# Fitting a nanobody to a MoaF-like domain

This site on a MoaF-like domain-containing protein from Burkholderiales poses a mixed chemical problem. Its strands and loops present backbone groups, hydrophobic side chains and charges close together, and a binder must bury the greasy parts while compensating the polar ones for the water they lose. All structures and outcomes here are computed predictions, not experimental measurements.

Target: MRADQSISNATQYPIGLAFDVTFKEFSVRLTVLASDRLRFDIAEGPFAKTEEVIVAVSLIRPGVFLVSWVEHSGATVVHVEDFSKGTLYSHATLPGGTFLRMEGAINLVN

Starting nanobody: QVQLVESGGGSVQAGGSLRLSCAASGSISSFNLLAWFRQAPGKGREGVAVIEGIPMYADAVKGRFTISQDNAKNTLYLQMNSLKPEDTAMYYCAATTSTTLDVSKGFTGALQYWGQGTQVTVSS

The two are predicted to dock like this:
Amino acid sequence: MRADQSISNATQYPIGLAFDVTFKEFSVRLTVLASDRLRFDIAEGPFAKTEEVIVAVSLIRPGVFLVSWVEHSGATVVHVEDFSKGTLYSHATLPGGTFLRMEGAINLVN
Amino acid sequence: QVQLVESGGGSVQAGGSLRLSCAASGSISSFNLLAWFRQAPGKGREGVAVIEGIPMYADAVKGRFTISQDNAKNTLYLQMNSLKPEDTAMYYCAATTSTTLDVSKGFTGALQYWGQGTQVTVSS
């Protein structure tokens, strides 16, 4: 059952949500497929790909989620997805150990 | 400091092959991340292929392009097969020794070393 609540105040990671994250040189589309499954779409660059991942999700507070996964490549990703501020923080470790930090703006698709 | 110099660009018909080289003035084995970027006229610089532990490729070139390095020759390579007109661009090699990158402002500003570029033109 889907409660009629703003994503800025959500207490469950909302299945069916799609949103874009805008970084300086690229954007990522994230789609919540299930409570533990996410698809990400990166359109450009050497990390461009579409992949479905199994995620661990924790509620930090209403509208703010900690989401993490491991990609097929072995890359690991941790997000803080703050829908209340519209900001996403992404920390990723690439397969060779390089640590990437970025933050971007959340733009809802619906 | 470290200099990167690309070579091997040129004109080729669609379906053809080219091999790009990037010679480094220092030891390329000291770099944590090595990459090829490209820029078509009027467009931004986009990543094509990266070595960071393993090779990684943009979807547009996957299966056609191969990035590799020869540490003894201090050279990074890009083998480009089955070339298409949309591959026409200036190709740049790039590298960094850093193991931590803040890419909020893009990879262009986060990578330490860039070559001057070599032109690849693919005619139909």

Numbering is sequential along each chain, with no antibody scheme. Each variant is built on the best design so far, the template, and its mutations are kept only if it does better. Because mutations arrive together, explanations are inferences.

## I54Q + V103Y

Binder Ile54, in CDR2, rests on target Pro95. Binder Val103, in CDR3, pairs backbones with target Arg101 and touches Met102. In predicted binding, I54Q + V103Y is a step backward from the template. Gln54 finds no steady partner. Tyr103 adds target Glu25 and Phe26, but binder Thr100 and Ser104 lose contacts, suggesting that the ring unsettles its neighbours.

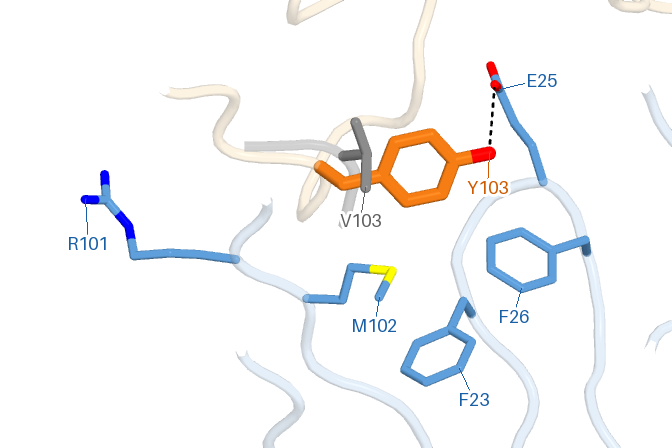
V103Y, with the old side chain gray and the new orange, beside target Glu25, Phe26, Arg101 and Met102 in blue. In every panel, a dashed line is a polar contact in that particular model; a bond that most other predictions lack is treated as absent in the text.

## E52D + D59L

Binder Glu52 lies against target Leu94 and hydrogen-bonds to Gly96, Gly97 and Thr98, while binder Asp59 grazes target Ala48 and Lys49. This variant, set against the template, is a stronger predicted binder, and both mutations carry forward. Asp52 bonds to the same residues, though no longer to Thr98's backbone, and Leu59 settles on target Ala48. The shorter acid may fit this turn better, or leucine may bury useful surface.

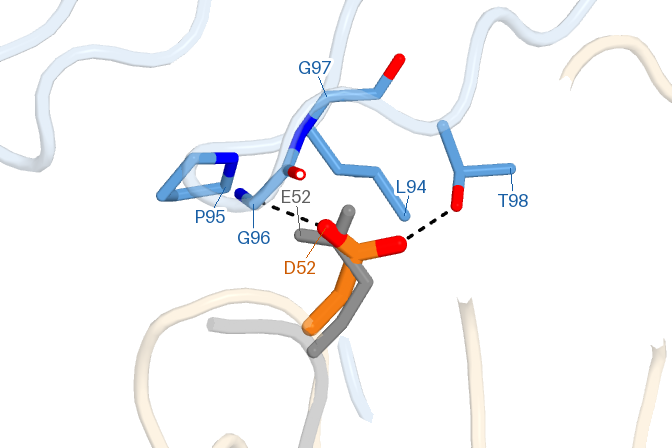
E52D beside target Leu94 through Thr98.

## V103I + G106D + F107S

Binder Val103 touches target Met102, Gly106 skims target Lys24 and Glu25, and Phe107 covers target Glu25, Phe47 and Leu100. With all three changed, the predicted outcome is a steep decline. Ile103 keeps valine's contacts, but Asp106 puts negative charge beside target Glu25, and Ser107 trades hydrophobic packing for a hydrogen bond. Repulsion and lost burial probably both contribute.

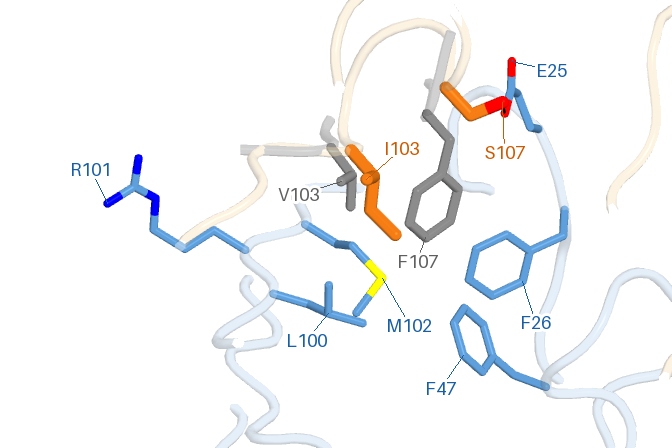
V103I and F107S with target Glu25, Phe47, Leu100 and Met102.

## Y57F + L101I + F107Y

Binder Tyr57 pairs backbones with target Pro46, as binder Leu101 does with target Phe99 and Arg101. Binder Phe107 covers target Glu25, Phe47 and Leu100. The variant is predicted to bind more weakly than the template. Phe57 and Ile101 preserve their contacts, whereas Tyr107 loses target Leu100. Its hydroxyl may suit that patch poorly, though such similar contacts explain little.

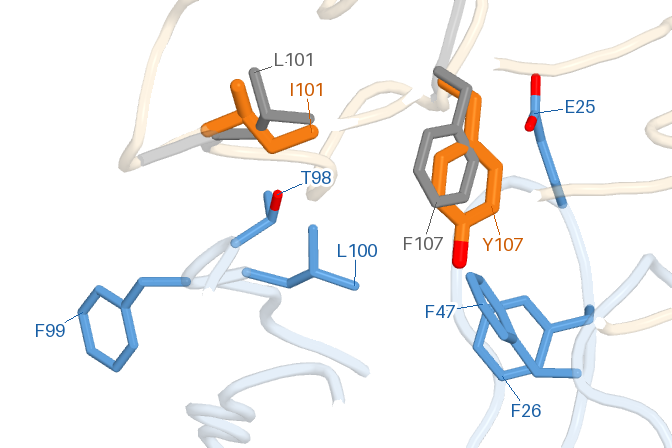
L101I and F107Y with target Glu25, Phe47, Thr98 and Leu100.

## V50F + D52Y + K105R

Binder Val50 meets target Pro46, Asp52 holds the target's Gly96 turn, and Lys105 brushes target Lys24. In predicted binding, these mutations are a large step backward. The variant cannot be placed reliably, so its contacts are unknown. The new rings may crowd the interface, and Tyr52 lacks the carboxylate that engaged the turn.

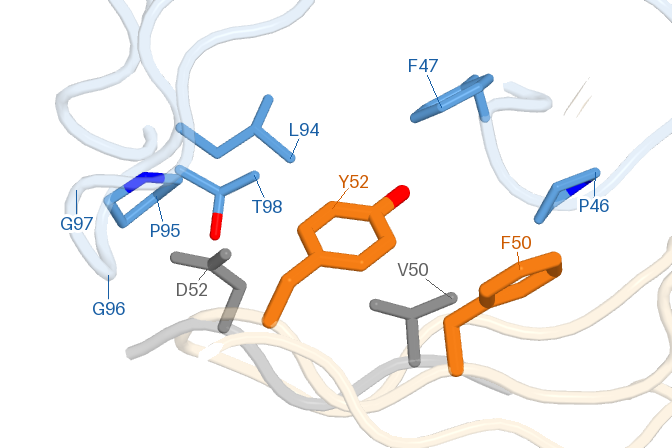
D52Y and V50F with target Pro46, Phe47 and Leu94 through Thr98.

## D52Q + M56V + D102Y

Binder Asp52 bonds to the turn, Met56 leans on target Phe47, and Asp102 only grazes target Arg101. Set against the template, this variant is a far weaker predicted binder. No dependable binding geometry emerges. Losing the charge at 52 or methionine's reach at 56 could be responsible, but Tyr102 cannot be excluded.

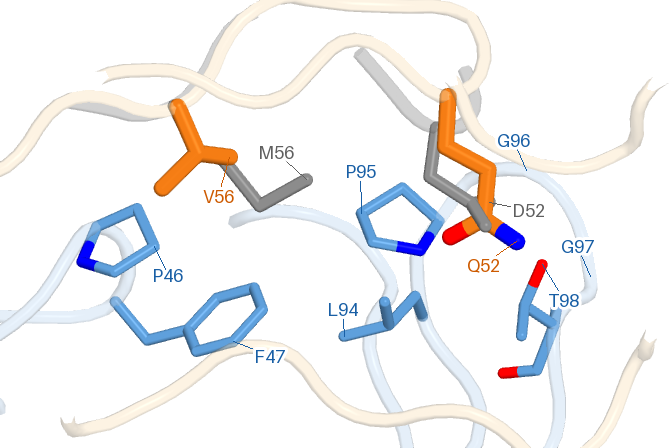
D52Q and M56V, overlaid on the template's pose, with target Phe47 and Leu94 through Thr98.

## Y57G + V103Y

Binder Tyr57 and Val103 make backbone hydrogen bonds to target Pro46 and Arg101, respectively. Mutating both brings a large decline in predicted binding. Gly57 loses its bond, and binder Met56 leaves target Phe47, perhaps because glycine loosens that segment. Tyr103 again reaches target Phe26 while binder Ser104 releases target Glu103. Binder Glu46 also approaches the like-charged target Glu44.

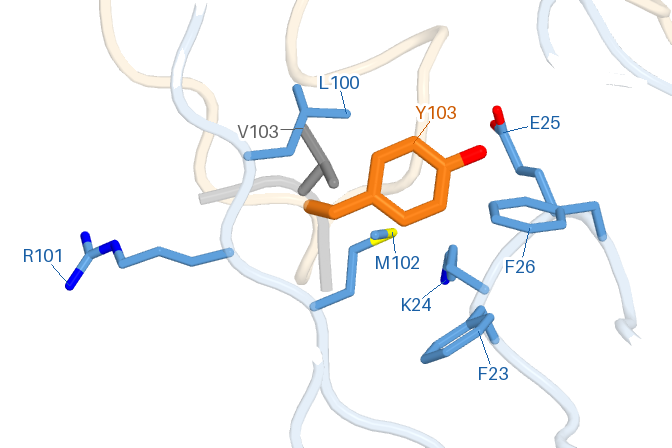
V103Y with target Phe26, Arg101 and Met102.

## L59F + T99V + G106H

Binder Leu59 sits on target Ala48, Thr99 pairs backbones with target Phe99, and Gly106 skims target Lys24 and Glu25. The variant is a weaker predicted binder than the template. Yet Val99 keeps the pairing, Phe59 spreads onto target Ala43 and Lys49, and His106 engages target Lys24 and Glu25. The contacts do not explain the loss.

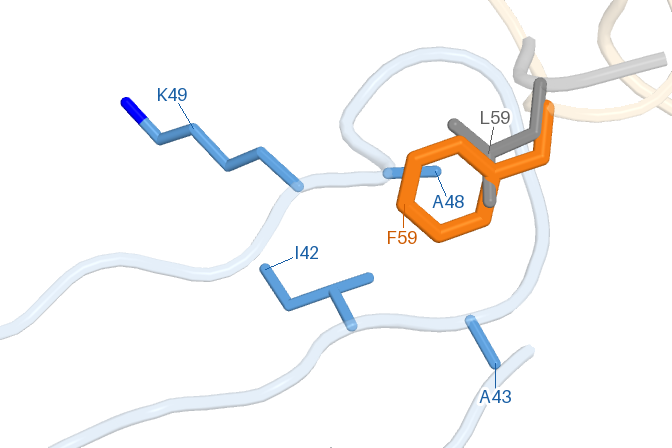
L59F with target Ile42, Ala43, Ala48 and Lys49.

## L59D + V103T

Binder Leu59 and Val103 lie against target Ala48 and Met102, respectively. In modelled binding, this pair of mutations is a step backward. Thr103 adds a hydrogen bond to target Arg101's backbone, and Asp59 touches target Ala48 and Lys49. However, binder Asp52 and Tyr57 lose their backbone pairing with the target, so the restored acid may shift CDR2.

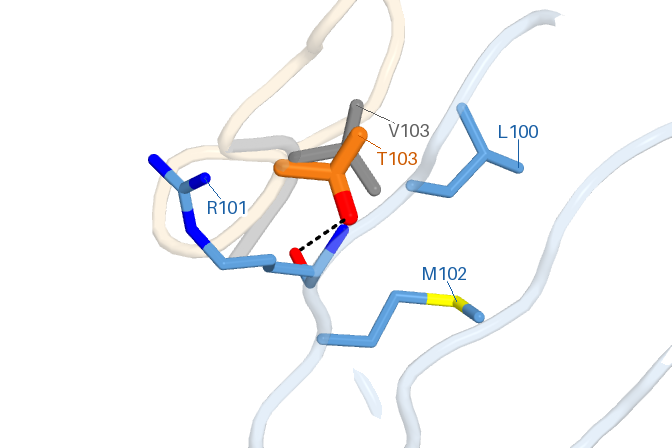
V103T with target Leu100, Arg101 and Met102.

## D52N + Y57P + S104R

Binder Asp52, Tyr57 and Ser104 all hydrogen-bond to target backbone, at the Gly96 turn, Pro46 and Glu103, respectively. This variant, set against the template, is predicted to bind far more weakly. Its position on the target is uncertain. Proline has no amide hydrogen and restricts the backbone, which could disrupt pairing, and Asn52 removes the charge at the turn.

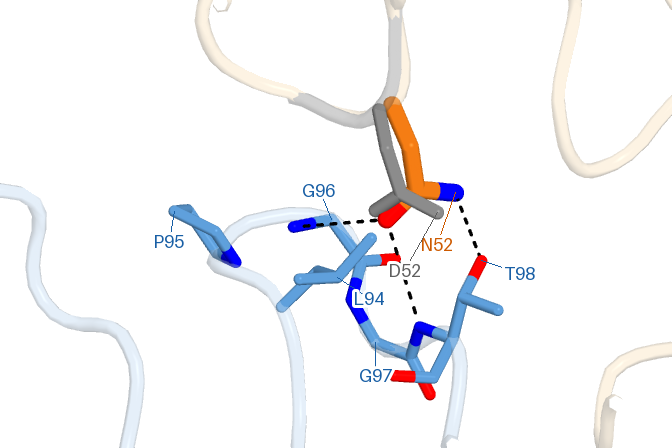
D52N beside target Leu94 through Thr98.

## D102E + F107L

Binder Asp102 scarcely reaches target Arg101, and Phe107 covers target Glu25, Phe47 and Leu100. With both changed, the predicted outcome is an improvement, and this becomes the template. Glu102 lies along target Arg101 and forms a salt bridge, while Leu107 retains target Phe47 and its own backbone bond to Glu25. Glutamate's extra methylene plausibly supplies the missing reach, although leucine may contribute too.

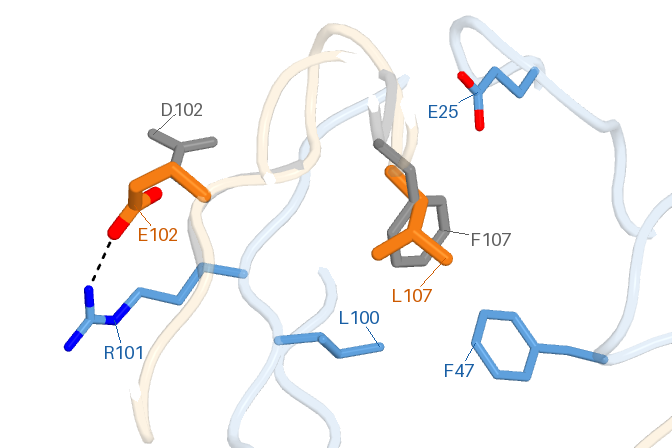
F107L and D102E with target Glu25, Phe47, Leu100 and Arg101.

## V103N + L107F

Binder Val103 now touches target Leu100 and Met102, and Leu107 meets target Phe47. The variant is a weaker predicted binder than the template. Phe107 makes the same contacts as leucine. Asn103 exchanges target Leu100 for Lys24, and binder Ser104 loses its bond to target Glu103, so the amide may draw the loop out of position.

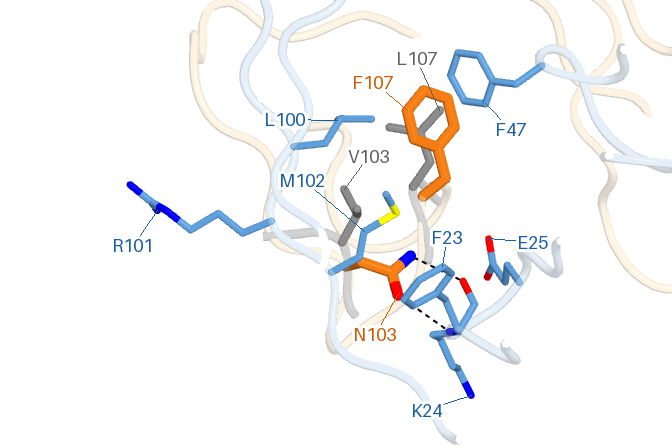
V103N and L107F with target Lys24, Phe47, Leu100 and Met102.

## A58R + T100R + L101Y

Binder Ala58 brushes target Gly45 and Pro46, and Thr100 brushes target Phe99 and Arg101. Binder Leu101 nestles against target Thr98 and Leu100 while pairing with that strand. In predicted binding, these mutations are a large step backward. Arg58 touches target Gly45, and Arg100 has no steady partner. Tyr101 moves onto target Phe99 and Arg101, and both it and binder Val103 lose their backbone bonds. Broken strand pairing is the likely cost.

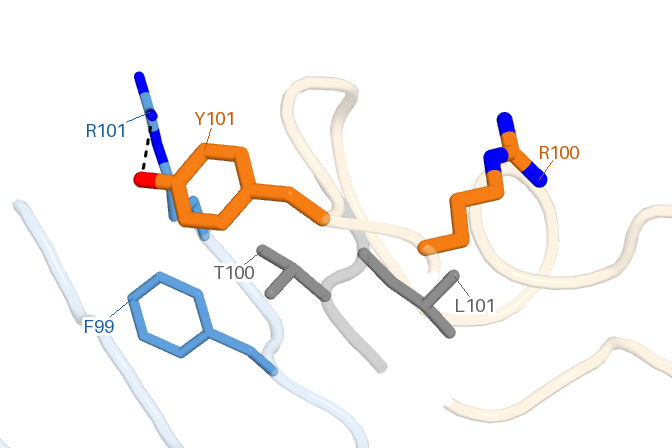
L101Y and T100R with target Phe99 and Arg101, the template overlaid on the variant's pose.

## L33M + V103T + G109D

Binder Leu33, in CDR1, grazes target Leu94 and Thr98, Val103 touches target Leu100 and Met102, and binder Gly109 has no steady partner. Set against the template, this variant is a stronger predicted binder and replaces it. Met33 reaches target Thr98, Thr103 gives up target Leu100 but adds a bond to Arg101's backbone, and Asp109 stays unengaged. V103T also appeared in a losing variant, alongside L59D, so it cannot simply take the credit.

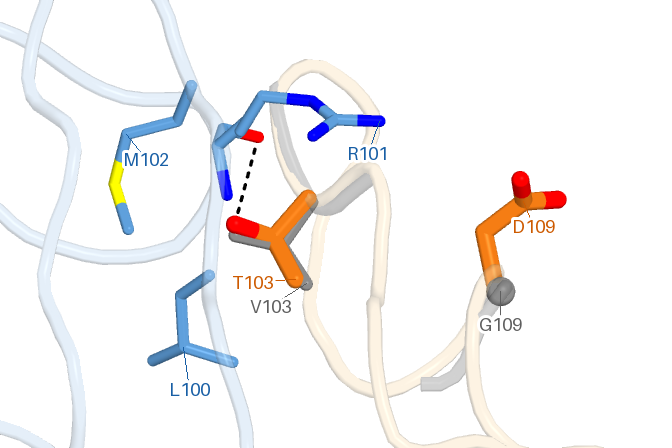
V103T and G109D with target Leu100, Arg101 and Met102.

## T100V + T103R

Binder Thr100 skims target Phe99 and Arg101, while Thr103 bonds to target Arg101's backbone and touches Met102. Changing both brings a sharp decline in computed binding. Val100 gains packing and Arg103 forms a salt bridge with target Glu103, but binder Glu102 loses its packing against target Arg101 and binder Ser104 loses its hydrogen bond. The long arginine may gain its partner at its neighbours' expense.

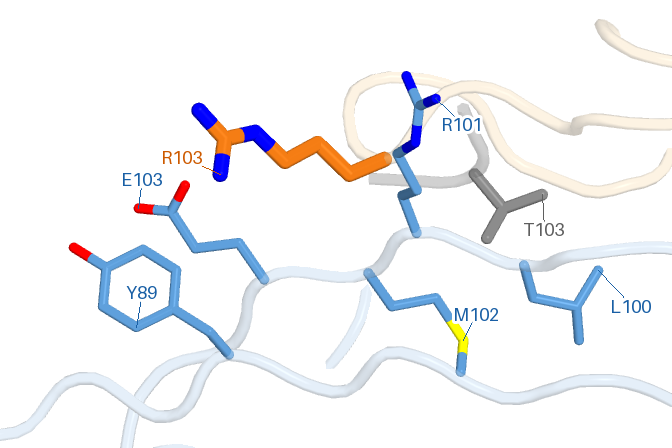
T103R with target Arg101, Met102 and Glu103.

## D52E + T103Y + L107H

Binder Asp52 holds the turn, Thr103 bonds to target Arg101, and Leu107 rests on target Phe47. The variant is predicted to bind far more weakly than the template. Glu52 still bonds to the turn but loses backbone pairing with target Gly96. Tyr103 exchanges threonine's extra bond for contact with target Phe26, and His107 leaves target Phe47 for Glu25. Binder Met33 and Leu59 also lose their packing, suggesting a broadly poorer fit.

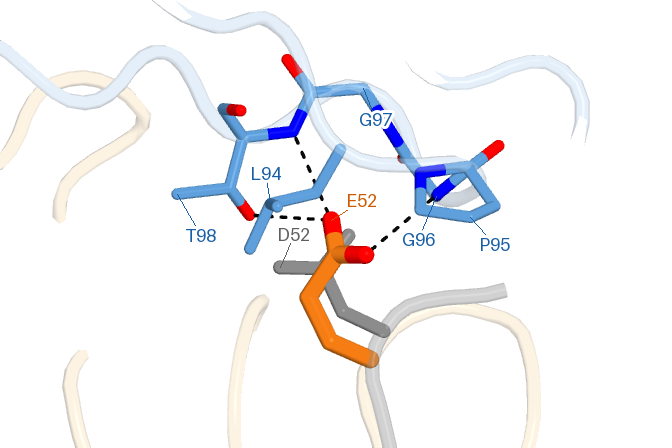
D52E beside target Leu94 through Thr98.

## D52L + K105S + T108I

Binder Asp52 bonds to the turn, Lys105 brushes target Lys24, and Thr108 bonds to target Glu25 through backbone and hydroxyl. In predicted binding, this set is a large step backward. No trustworthy arrangement of the complex results. Leu52 and Ile108 cannot make side-chain hydrogen bonds, which would plausibly leave polar target groups unsatisfied.

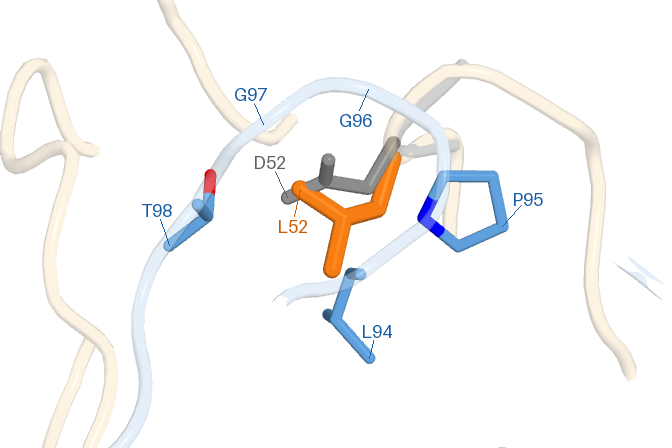
D52L, overlaid on the template's pose, beside target Leu94 through Thr98.

## The resulting design

The best design carries L33M + E52D + D59L + D102E + V103T + F107L + G109D. It is predicted to bind far better than the starting nanobody, with a confidently modelled interface.

Final nanobody: QVQLVESGGGSVQAGGSLRLSCAASGSISSFNMLAWFRQAPGKGREGVAVIDGIPMYALAVKGRFTISQDNAKNTLYLQMNSLKPEDTAMYYCAATTSTTLETSKGLTDALQYWGQGTQVTVSS

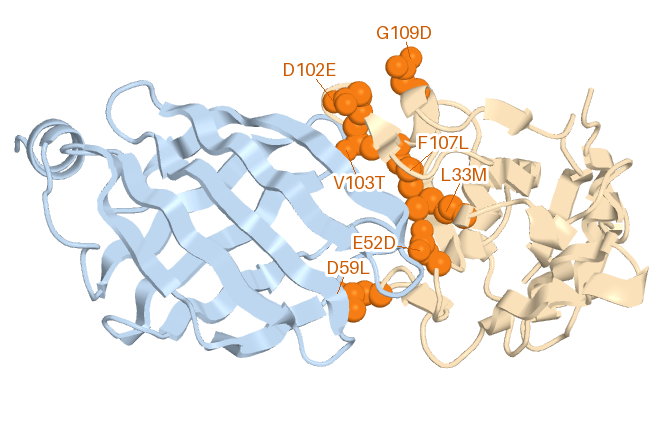
The final complex, with the target pale blue, the binder pale orange and side chains that differ from the start as orange spheres.

## What this target wants

The predictions favor a binder that engages the target's backbone. Binder Thr99, Leu101 and Thr103 pair with the target strand at Phe99 and Arg101, and binder Ser104 bonds to target Glu103's backbone. Position 103 does best with compact threonine or valine, 101 with leucine, and 102 with an acid long enough to reach target Arg101.

In CDR2, the favored residue at the target's Gly96 turn is Asp52. Every variant with a neutral residue there fares far worse, though always alongside other mutations. Binder Tyr57 supplies a backbone bond to target Pro46, where glycine and proline look like poor substitutes.

Around these bonds, the predictions favor moderately sized hydrophobic side chains: binder Met33, Val50, Ile54 and Leu59 on target Thr98, Pro46, Pro95 and Ala48, respectively, and binder Met56 and Leu107 on target Phe47. Binder Thr108 offers target Glu25 a hydroxyl.

They argue against an acid beside target Glu25, polar side chains at binder 107, and bulk at binder 101 or 103. New contacts often fail to improve predicted binding, especially when existing bonds to the target's backbone are lost along the way.